Side-chain changes in an antibody Fv against a bacterial methyltransferase DNA-binding domain

The starting design is an Fv with both chains resting on the target, a bacterial protein containing a methylated-DNA-[protein]-cysteine S-methyltransferase DNA-binding domain. All structures and outcomes here are computed, not measured, and real binding may differ.

Target: MSKFKDGVIKVVSKVPYGKVVSYGQVALYIGIPRAARQVGWTLNRMEGVENVPWWRVINNQGRISIKGSKYTAQDQRKLLIEEGVKVNDDLTLDIEKYRFVPNQNSLEKLGMDSIYLEMISTKIPYSKYFPKGRLAKLTKKVQK

Starting design: VH: QVQLQESGPGLVAPSQSLSITCTVSGFSLTDEVVNWVRQPPGKGLEWLGMINYKGIIAYNSALKSRLSISKDNSKSQVFLKMNSLHTDDTARYYCARDDPGLMVYWGQGTTVTVSS VL: DIVLTQSPASLSASVGETVTITCRASGNIRDDLAWYQQKQGKSPQLLVYYADNLEDGVPSRFSGSGSGTQYSLKINSLQPDDFGSYYCQHTGRPSTFGGGTKLEIK

Predicted starting complex, target first:
Amino acid sequence: MSKFKDGVIKVVSKVPYGKVVSYGQVALYIGIPRAARQVGWTLNRMEGVENVPWWRVINNQGRISIKGSKYTAQDQRKLLIEEGVKVNDDLTLDIEKYRFVPNQNSLEKLGMDSIYLEMISTKIPYSKYFPKGRLAKLTKKVQK
Amino acid sequence: QVQLQESGPGLVAPSQSLSITCTVSGFSLTDEVVNWVRQPPGKGLEWLGMINYKGIIAYNSALKSRLSISKDNSKSQVFLKMNSLHTDDTARYYCARDDPGLMVYWGQGTTVTVSS
Amino acid sequence: DIVLTQSPASLSASVGETVTITCRASGNIRDDLAWYQQKQGKSPQLLVYYADNLEDGVPSRFSGSGSGTQYSLKINSLQPDDFGSYYCQHTGRPSTFGGGTKLEIK
């Protein structure tokens, strides 16, 4: 079993009920930031074979784009709707409303290298996909 | 801001039906999911069911034969109906808005007593 | 349906102590677990979501942990305001609650 496939399984299995991540986020969390398409291909091969919530992974613009042989984009939409995610008829959703960003503890549980984490979490444009300090939480609370 | 308010009958006889209305404000029922939860006096929380923005419903499996959830989007109201009441159905009934799976906003609850 | 077994059912502790409440799921729930605090006569309040994420405004002395079927809520340095009831919730569908833990002052 490939190390890449194991990483994809590990990250995607941490995405909670009713939340989503982008393919790019999964690639970031496994330590290979440019591998978003490879994440998509890996997940496509897992449909119905592994107990992995593959339907919780979408493109970064909030569009369901699966062209799988076993499952369709409408199947993914149905699975997300059943979890309470609002998916429009045109297969779009407000990804920022439903985006999962793991906390520091969750990233550590995924076995992420601490040197990599320190380096990548501060680099634009990646920094927004990693947990922010107390000020980021206060800003989010004020808008709430 | 976001508010939910339950309104129910107070006292109901056994074997009758219970109807509770949840009136919401500060959000649209076409965008959000609403849950029903009850709590018998001195006891814990029991999830009853939910209705999502498309009208898809999930029920507590043990109670689903007696439960009916519906809504009226234009009136901003969610309805809970429970048939064949027992005294065990005496509880405080809450509605709560979902943030997928998470109940962040709760109503005050309304107490329903099932008694002869 | 997932059954959540919460323990202990009740707990007495003094201000300043550290306590741990556990929640065991009947099957793997993959961190789809939340913790709520309920003070007497009030609606429940979310404390922790996705097993170990602290809700905004909740004091840092609260923490969640666990995975798979075993989860815990830890309260460091208990304060008078922390006494009340605590519930775990499986956040999937159908949703379920644990039986609760009543935390009382010793």
């Amino acid at each position: 079993m490939s190390k890449f496939k194991d990483g994809v399984i590990k990250v995607v299995s941490k995405v909670p009920y009713g939340k989503v991540v982008s393919y790019g986020q999964v690639a970031l969390y496994i330590g290979i930031p440019r591998a978003a398409r490879q994440v998509g291909w890996t997940l496509n091969r897992m449909e119905g074979v592994e107990n992995v919530p593959w339907w919780r992974v979408i493109n970064n613009q909030g569009r369901i784009s699966i062209k799988g042989s076993k499952y369709t984009a409408q199947d993914q939409r149905k699975l997300l709707i059943e979890e309470g995610v609002k998916v429009n008829d045109d297969l779009t959703l407000d990804i920022e409303k439903y985006r999962f960003v793991p906390n520091q503890n969750s990233l550590e549980k995924l076995g992420m290298d601490s040197i990599y984490l320190e380096m990548i979490s501060t680099k634009i444009p990646y920094s927004k996909y990693f947990p922010k300090g107390r000020l980021a939480k206060l800003t989010k609370k004020v808008q709430k | 801001q976001v508010q939910l308010q339950e309104s129910g009958p107070g006292l109901v006889a056994p074997s009758q039906s219970l109807s509770i209305t949840c009136t919401v404000s500060g959000f649209s029922l076409t965008d959000e999911v609403v849950n029903w939860v009850r709590q018998p006096p001195g006891k814990g929380l029991e999830w009853l069911g939910m209705i999502n923005y498309k009208g898809i419903i999930a029920y507590n499996s043990a109670l689903k034969s007696r439960l009916s959830i519906s809504k009226d989007n234009s009136k901003s109201q969610v309805f809970l109906k429970m048939n064949s009441l027992h005294t065990d159905d005496t509880a405080r009934y809450y509605c709560a808005r979902d943030d997928p799976g998470l109940m962040v906003y709760w109503g005050q609850g309304t107490t329903v007593t099932v008694s002869s | 349906d997932i059954v959540l077994t919460q323990s202990p059912a009740s707990l007495s502790a003094s201000v300043g102590e550290t306590v741990t409440i556990t929640c065991r799921a009947s099957g793997n729930i993959r961190d789809d677990l939340a913790w709520y605090q309920q003070k007497q006569g009030k609606s429940p309040q979310l404390l922790v979501y996705y097993a170990d994420n602290l809700e905004d405004g909740v004091p840092s002395r609260f923490s969640g942990s666990g995975s798979g079927t075993q989860y815990s809520l830890k309260i460091n340095s208990l304060q008078p305001d922390d006494f009340g009831s605590y519930y775990c919730q499986h956040t999937g569908r159908p949703s379920t609650f644990g039986g609760g833990t009543k935390l009382e002052i010793k």

Numbering runs sequentially along each chain. Antibody residues are marked HC (heavy chain) or LC (light chain), and unmarked residues belong to the target.

The HC covers the stretch from I81 to V87 and reaches K97 and Y98. The LC lies across K14 to K19 and extends to F100, N103 and N105. Each mutant is built on, and compared with, the best design so far, which I call the template.

Mutant 1. Should HC T30D/LC N53V be adopted, the target is predicted to be held more weakly. HC T30 in CDR-H1 hydrogen bonds to K86 through its backbone, while LC N53 in CDR-L2 packs against N103 and hydrogen bonds to it. Both replacements only graze those partners. Valine has no polar group to offer N103, but either change could be responsible, and neither is kept.

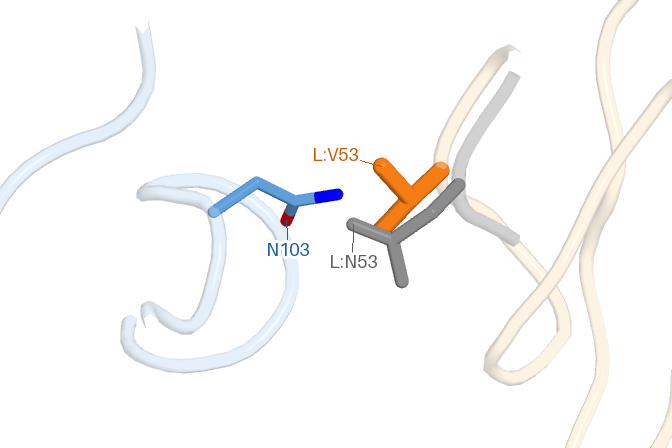
LC N53V beside N103, with the old side chain in gray, the new one in orange and the target in blue. In every panel, a dashed line is a polar contact in that particular model; the text counts only contacts that most of the models share.

Mutant 2. Against the target, the LC D52K form is predicted to perform far worse than the template. This CDR-L2 aspartate hydrogen bonds to N103 and N105, and with lysine the model finds no reliable pose. A short acceptor probably suits these amides better than a long, positive side chain.

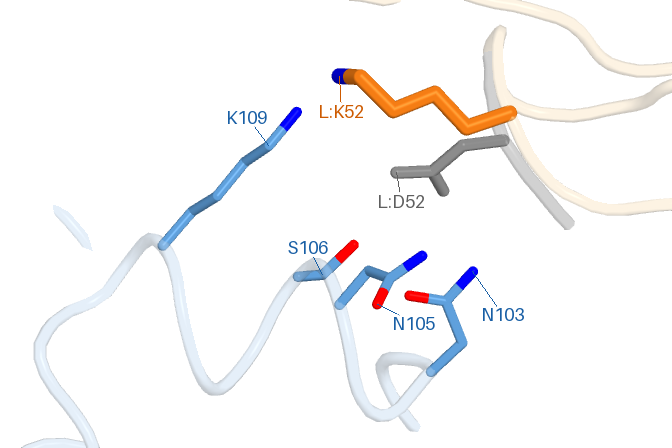
LC D52K with N103, N105, S106 and K109.

Mutant 3. As far as predicted binding goes, HC A58F/D98N is beneficial. Neither original residue contacts the target consistently. HC F58 in CDR-H2 now brushes E82, while HC N98 in CDR-H3 still has no regular partner. Elsewhere, HC V33 gains packing on G84 and HC Y53 loses its hydrogen bond to the V85 backbone. The HC may be settling differently, though neither change can be credited alone. This becomes the template.

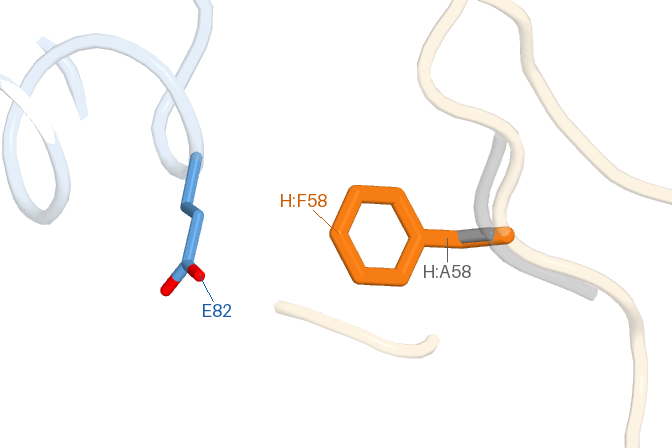
HC A58F beside E82.

Mutant 4. With LC Y50E, expect a weaker hold on the target. The CDR-L2 tyrosine packs against P16, K19 and F100, whereas glutamate keeps only P16. A broad ring seems to cover this largely nonpolar patch better than a carboxylate, even with a lysine nearby. The tyrosine stays.

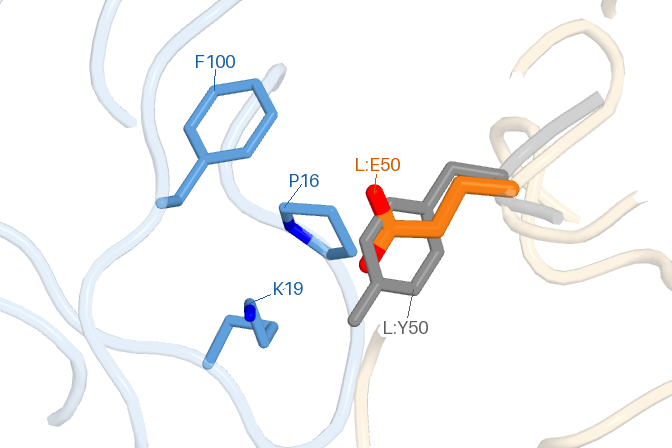
LC Y50E with P16, K19 and F100.

Mutant 5. The HC P100E/LC Y50V form is predicted to do far worse than the template. HC P100 in CDR-H3 packs on K97 and Y98 in the template, and LC Y50 covers the patch just described. The mutant has no dependable pose. Disturbing packing on both chains is a plausible cause, but the effects cannot be separated.

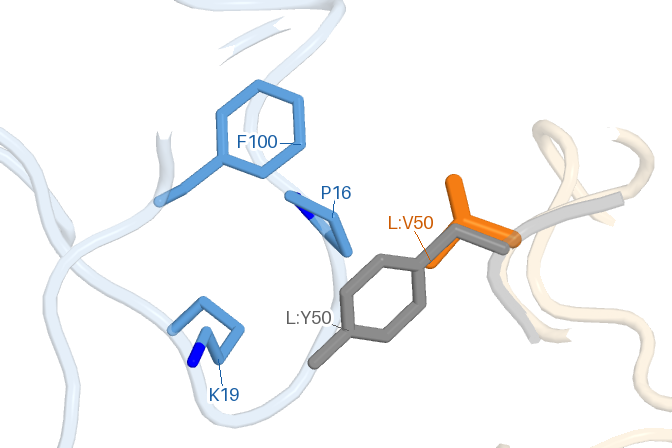
LC Y50V laid onto the template's pose, with P16, K19 and F100.

Mutant 6. For predicted binding, HC T30A/Y53G is severely detrimental. HC Y53 in CDR-H2 packs against I81 and K86 and hydrogen bonds to the V87 backbone, while HC T30 also engages K86. The model cannot place the mutant with confidence. Alanine could in principle keep a backbone bond, so I suspect the missing ring, although this pair cannot establish that.

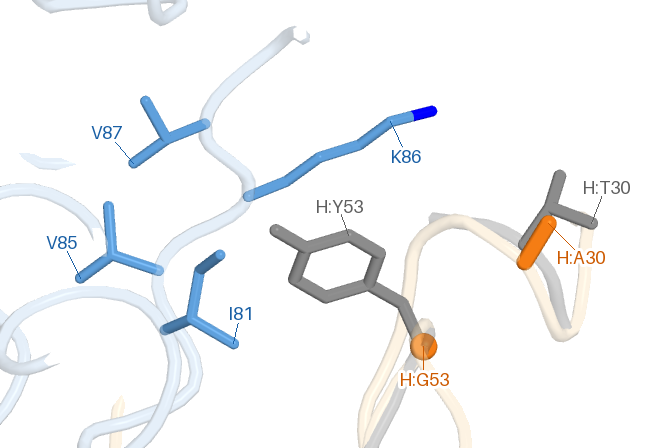
HC Y53G and HC T30A laid onto the template's pose, with I81, V85, K86 and V87.

Mutant 7. Should HC E32Y be adopted, the predicted hold becomes much weaker. The CDR-H1 glutamate forms a salt bridge with K97, and tyrosine merely packs against it. LC R30 also ends up near the like-charged R56. It appears that K97 needs a charge partner more than extra contact surface.

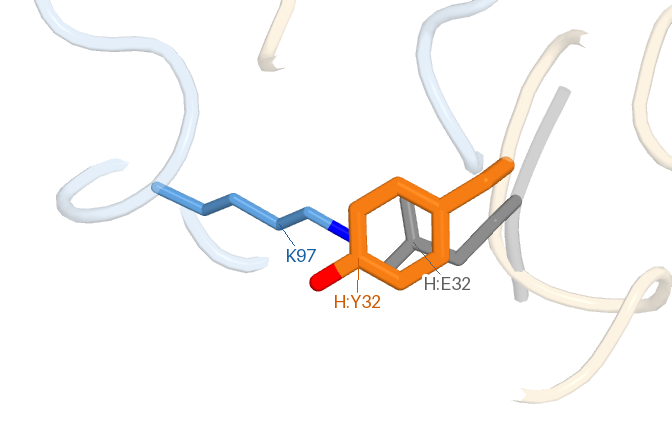
HC E32Y beside K97.

Mutant 8. The LC Y50I/G92R form performs far worse than the template in the prediction. LC I50 keeps P16 but loses K19 and F100. In CDR-L3, LC G92 only skims Y17, whereas arginine packs on it but brings positive charge close to R56. Salt bridges appear from HC K54 to D89 and LC D32 to R56, and LC R30 packs on N51. However, LC D32 loses its Y17 packing, and hydrogen bonds from LC D52 to N103 and N105 disappear. The new contacts apparently cannot make up for this disruption, whichever change causes it.

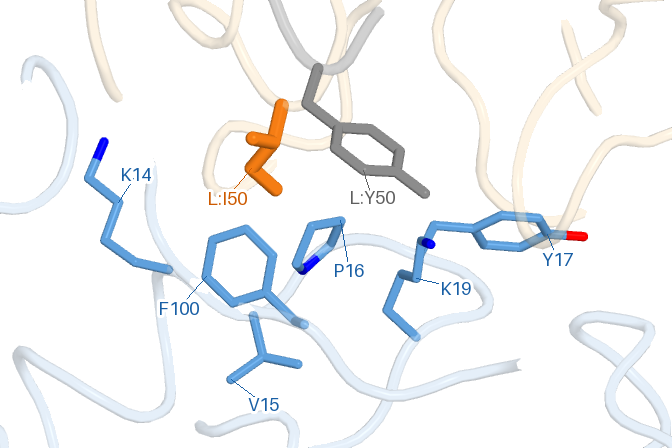
LC Y50I with K14, V15, P16, Y17, K19 and F100.

Mutant 9. As for binding, LC R30Y is predicted to be strongly detrimental. In this template the CDR-L1 arginine makes only glancing contact with S13 and N51, and tyrosine retains just the touch on S13. So small a difference does not explain so large a drop.

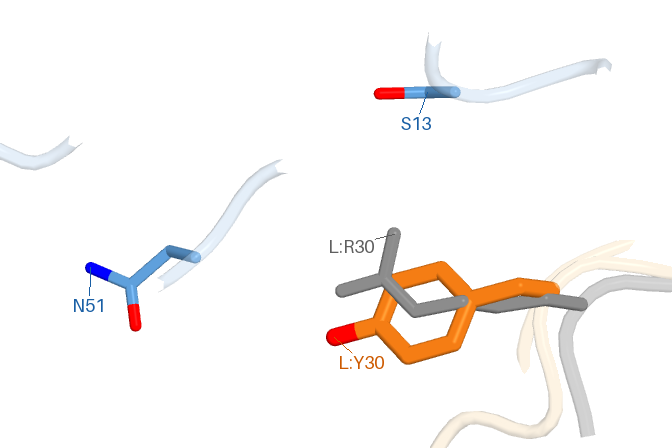
LC R30Y with S13 and N51.

Mutant 10. With HC Y53S/P100W, the target is expected to be held far more weakly. No convincing pose remains. Serine is probably too small to replace the tyrosine against I81 and K86, and tryptophan may be too large for the proline's place against K97 and Y98. Either could be enough.

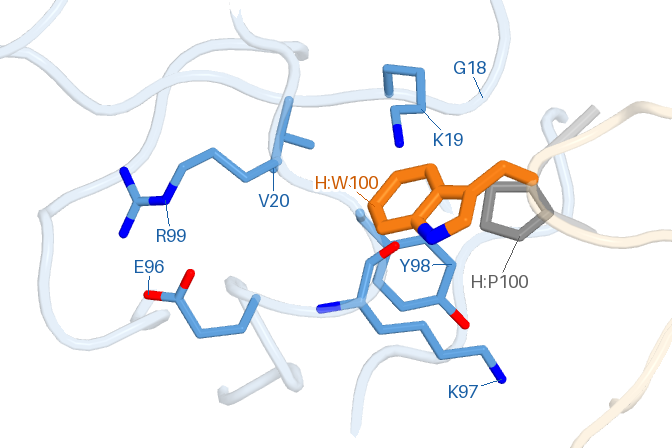
HC P100W laid onto the template's pose, with G18, K19, V20 and E96 to R99.

Mutant 11. The HC P100H form is predicted to fare far worse than the template. Here the proline is replaced alone, and the model again fails to settle on a pose. Its compact fit against K97 and Y98, or its stiffening of CDR-H3, may be essential. Either idea also fits the glutamate and tryptophan mutants.

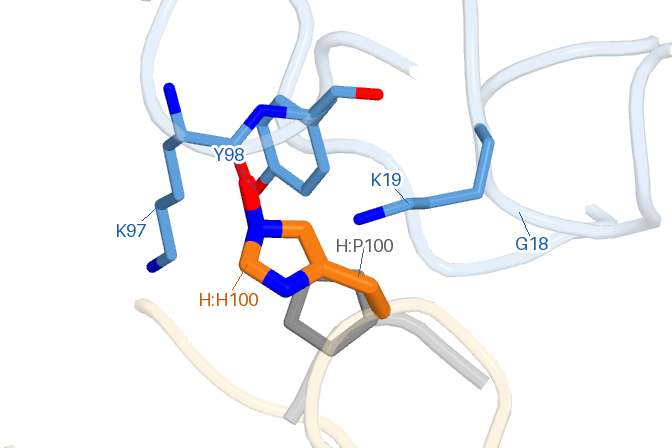
HC P100H with G18, K19, K97 and Y98.

Mutant 12. In terms of predicted binding, HC N52R is very damaging. This CDR-H2 asparagine hydrogen bonds to the backbone of I81, and arginine leaves the complex without a trustworthy pose. Arginine can donate hydrogen bonds too, but is probably too long for such a close approach to the main chain.

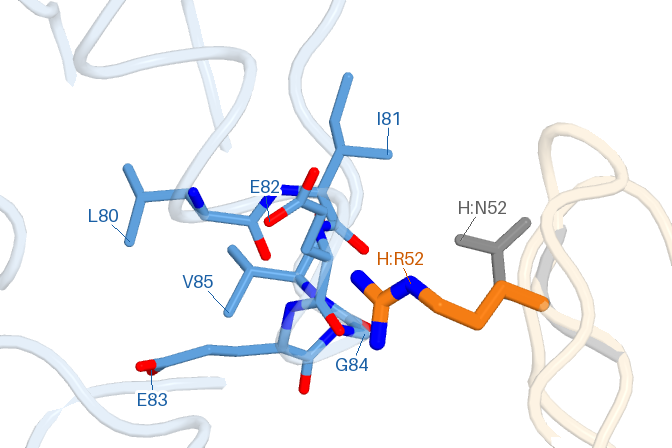
HC N52R laid onto the template's pose, with L80 to V85.

Mutant 13. Should HC Y53N be adopted, a much weaker hold is predicted. As with the mutants carrying glycine or serine here, no reliable pose emerges, and this time there is no second change to blame. A small polar side chain seems unable to replace the tyrosine's packing around I81 and K86.

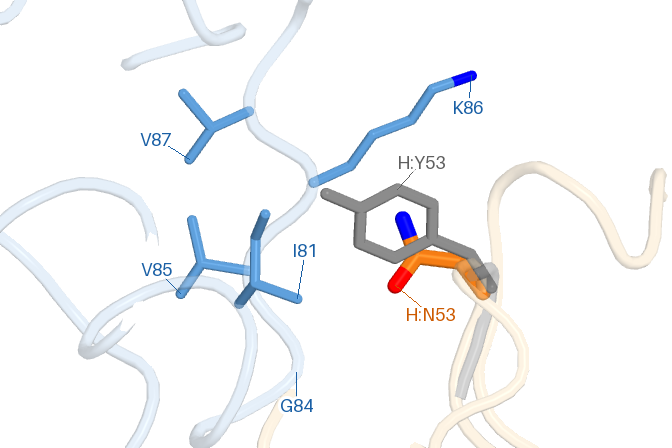
HC Y53N laid onto the template's pose, with I81 and G84 to V87.

Mutant 14. The LC T91M form is predicted to outperform the template. The CDR-L3 threonine hardly reaches Y17, while methionine packs against it, as suits a longer, flexible, nonpolar side chain beside an aromatic ring. LC D32 also gains packing on P16 and LC R93 forms a salt bridge with E82, although LC Y50 loses its packing on K19. This is the new template.

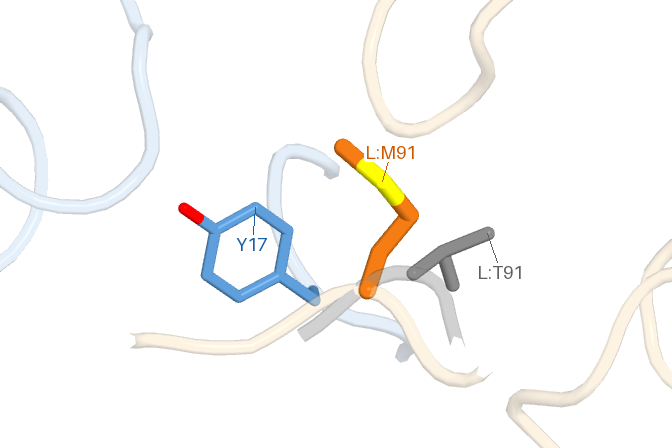
LC T91M beside Y17.

Mutant 15. As far as binding goes, HC M103I/LC D31E is predicted to help. HC position 103 in CDR-H3 has no lasting target contact before or after, and LC E31 in CDR-L1 keeps the salt bridge that aspartate makes with K14. The extra reach might suit that bridge, but the contacts do not explain the gain or show which change supplies it. Both go into the template.

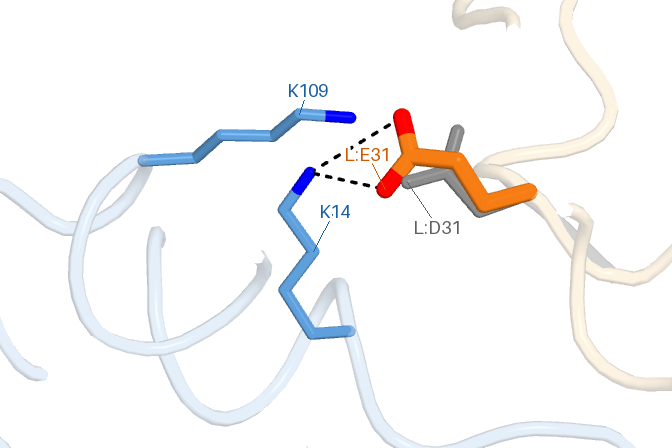
LC D31E with K14 and K109.

Mutant 16. With HC Y53L, the target is predicted to be held about equally tightly. Tyrosine packs on I81, V85 and K86 in this template and hydrogen bonds to the V87 backbone. Leucine packs on G84, V85 and K86 without that bond, and the backbone hydrogen bonds from HC T30 to K86 and HC D31 to K97 also go. Set beside glycine, serine and asparagine, this suggests that nonpolar bulk matters more here than the hydroxyl. The template keeps its tyrosine.

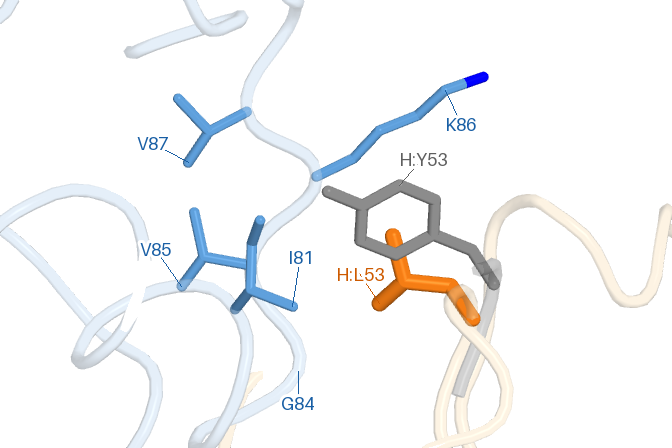
HC Y53L with I81 and G84 to V87.

The best design overall is mutant 15, which carries HC A58F/D98N/M103I and LC D31E/T91M. It is predicted to bind far better than the starting design, and its interface is modelled with confidence.

Final design: VH: QVQLQESGPGLVAPSQSLSITCTVSGFSLTDEVVNWVRQPPGKGLEWLGMINYKGIIFYNSALKSRLSISKDNSKSQVFLKMNSLHTDDTARYYCARNDPGLIVYWGQGTTVTVSS VL: DIVLTQSPASLSASVGETVTITCRASGNIREDLAWYQQKQGKSPQLLVYYADNLEDGVPSRFSGSGSGTQYSLKINSLQPDDFGSYYCQHMGRPSTFGGGTKLEIK

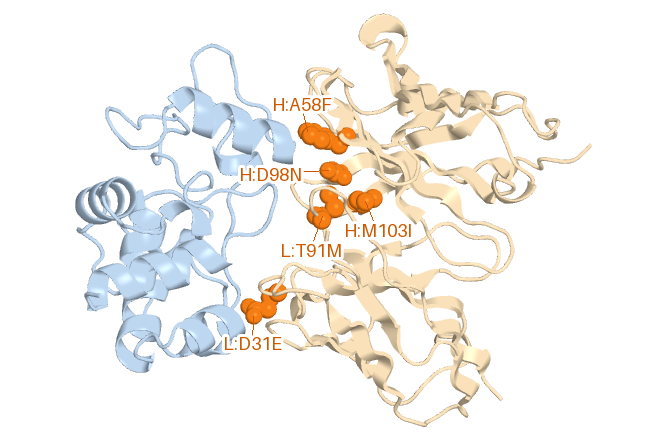
The whole final complex, with the target in pale blue, the binder in pale orange and side chains that differ from the start as orange spheres.

So what does this target want? On the HC side, the predictions favor a large hydrophobic residue, tyrosine or leucine, at HC 53 against the V85 and K86 loop. They also favor a short hydrogen bonder at HC 52 for the I81 backbone, and proline at HC 100 against K97 and Y98. On the LC side, they favor an aromatic ring at LC 50 over P16 and F100, methionine at LC 91 against Y17, and short polar residues at LC 52 and probably LC 53 for N103 and N105.

Acidic side chains meet the target's lysines in the best model, with HC E32 on K97, HC D31 on K86 and LC E31 on K14. HC F58 packs on E82, though its own contribution is never isolated. The predictions argue against small or small polar residues at HC 53, long positive ones at HC 52 or LC 52, and trading the HC E32 charge for a ring. They also favor leaving HC P100, LC Y50 and, for less clear reasons, LC R30 as they are.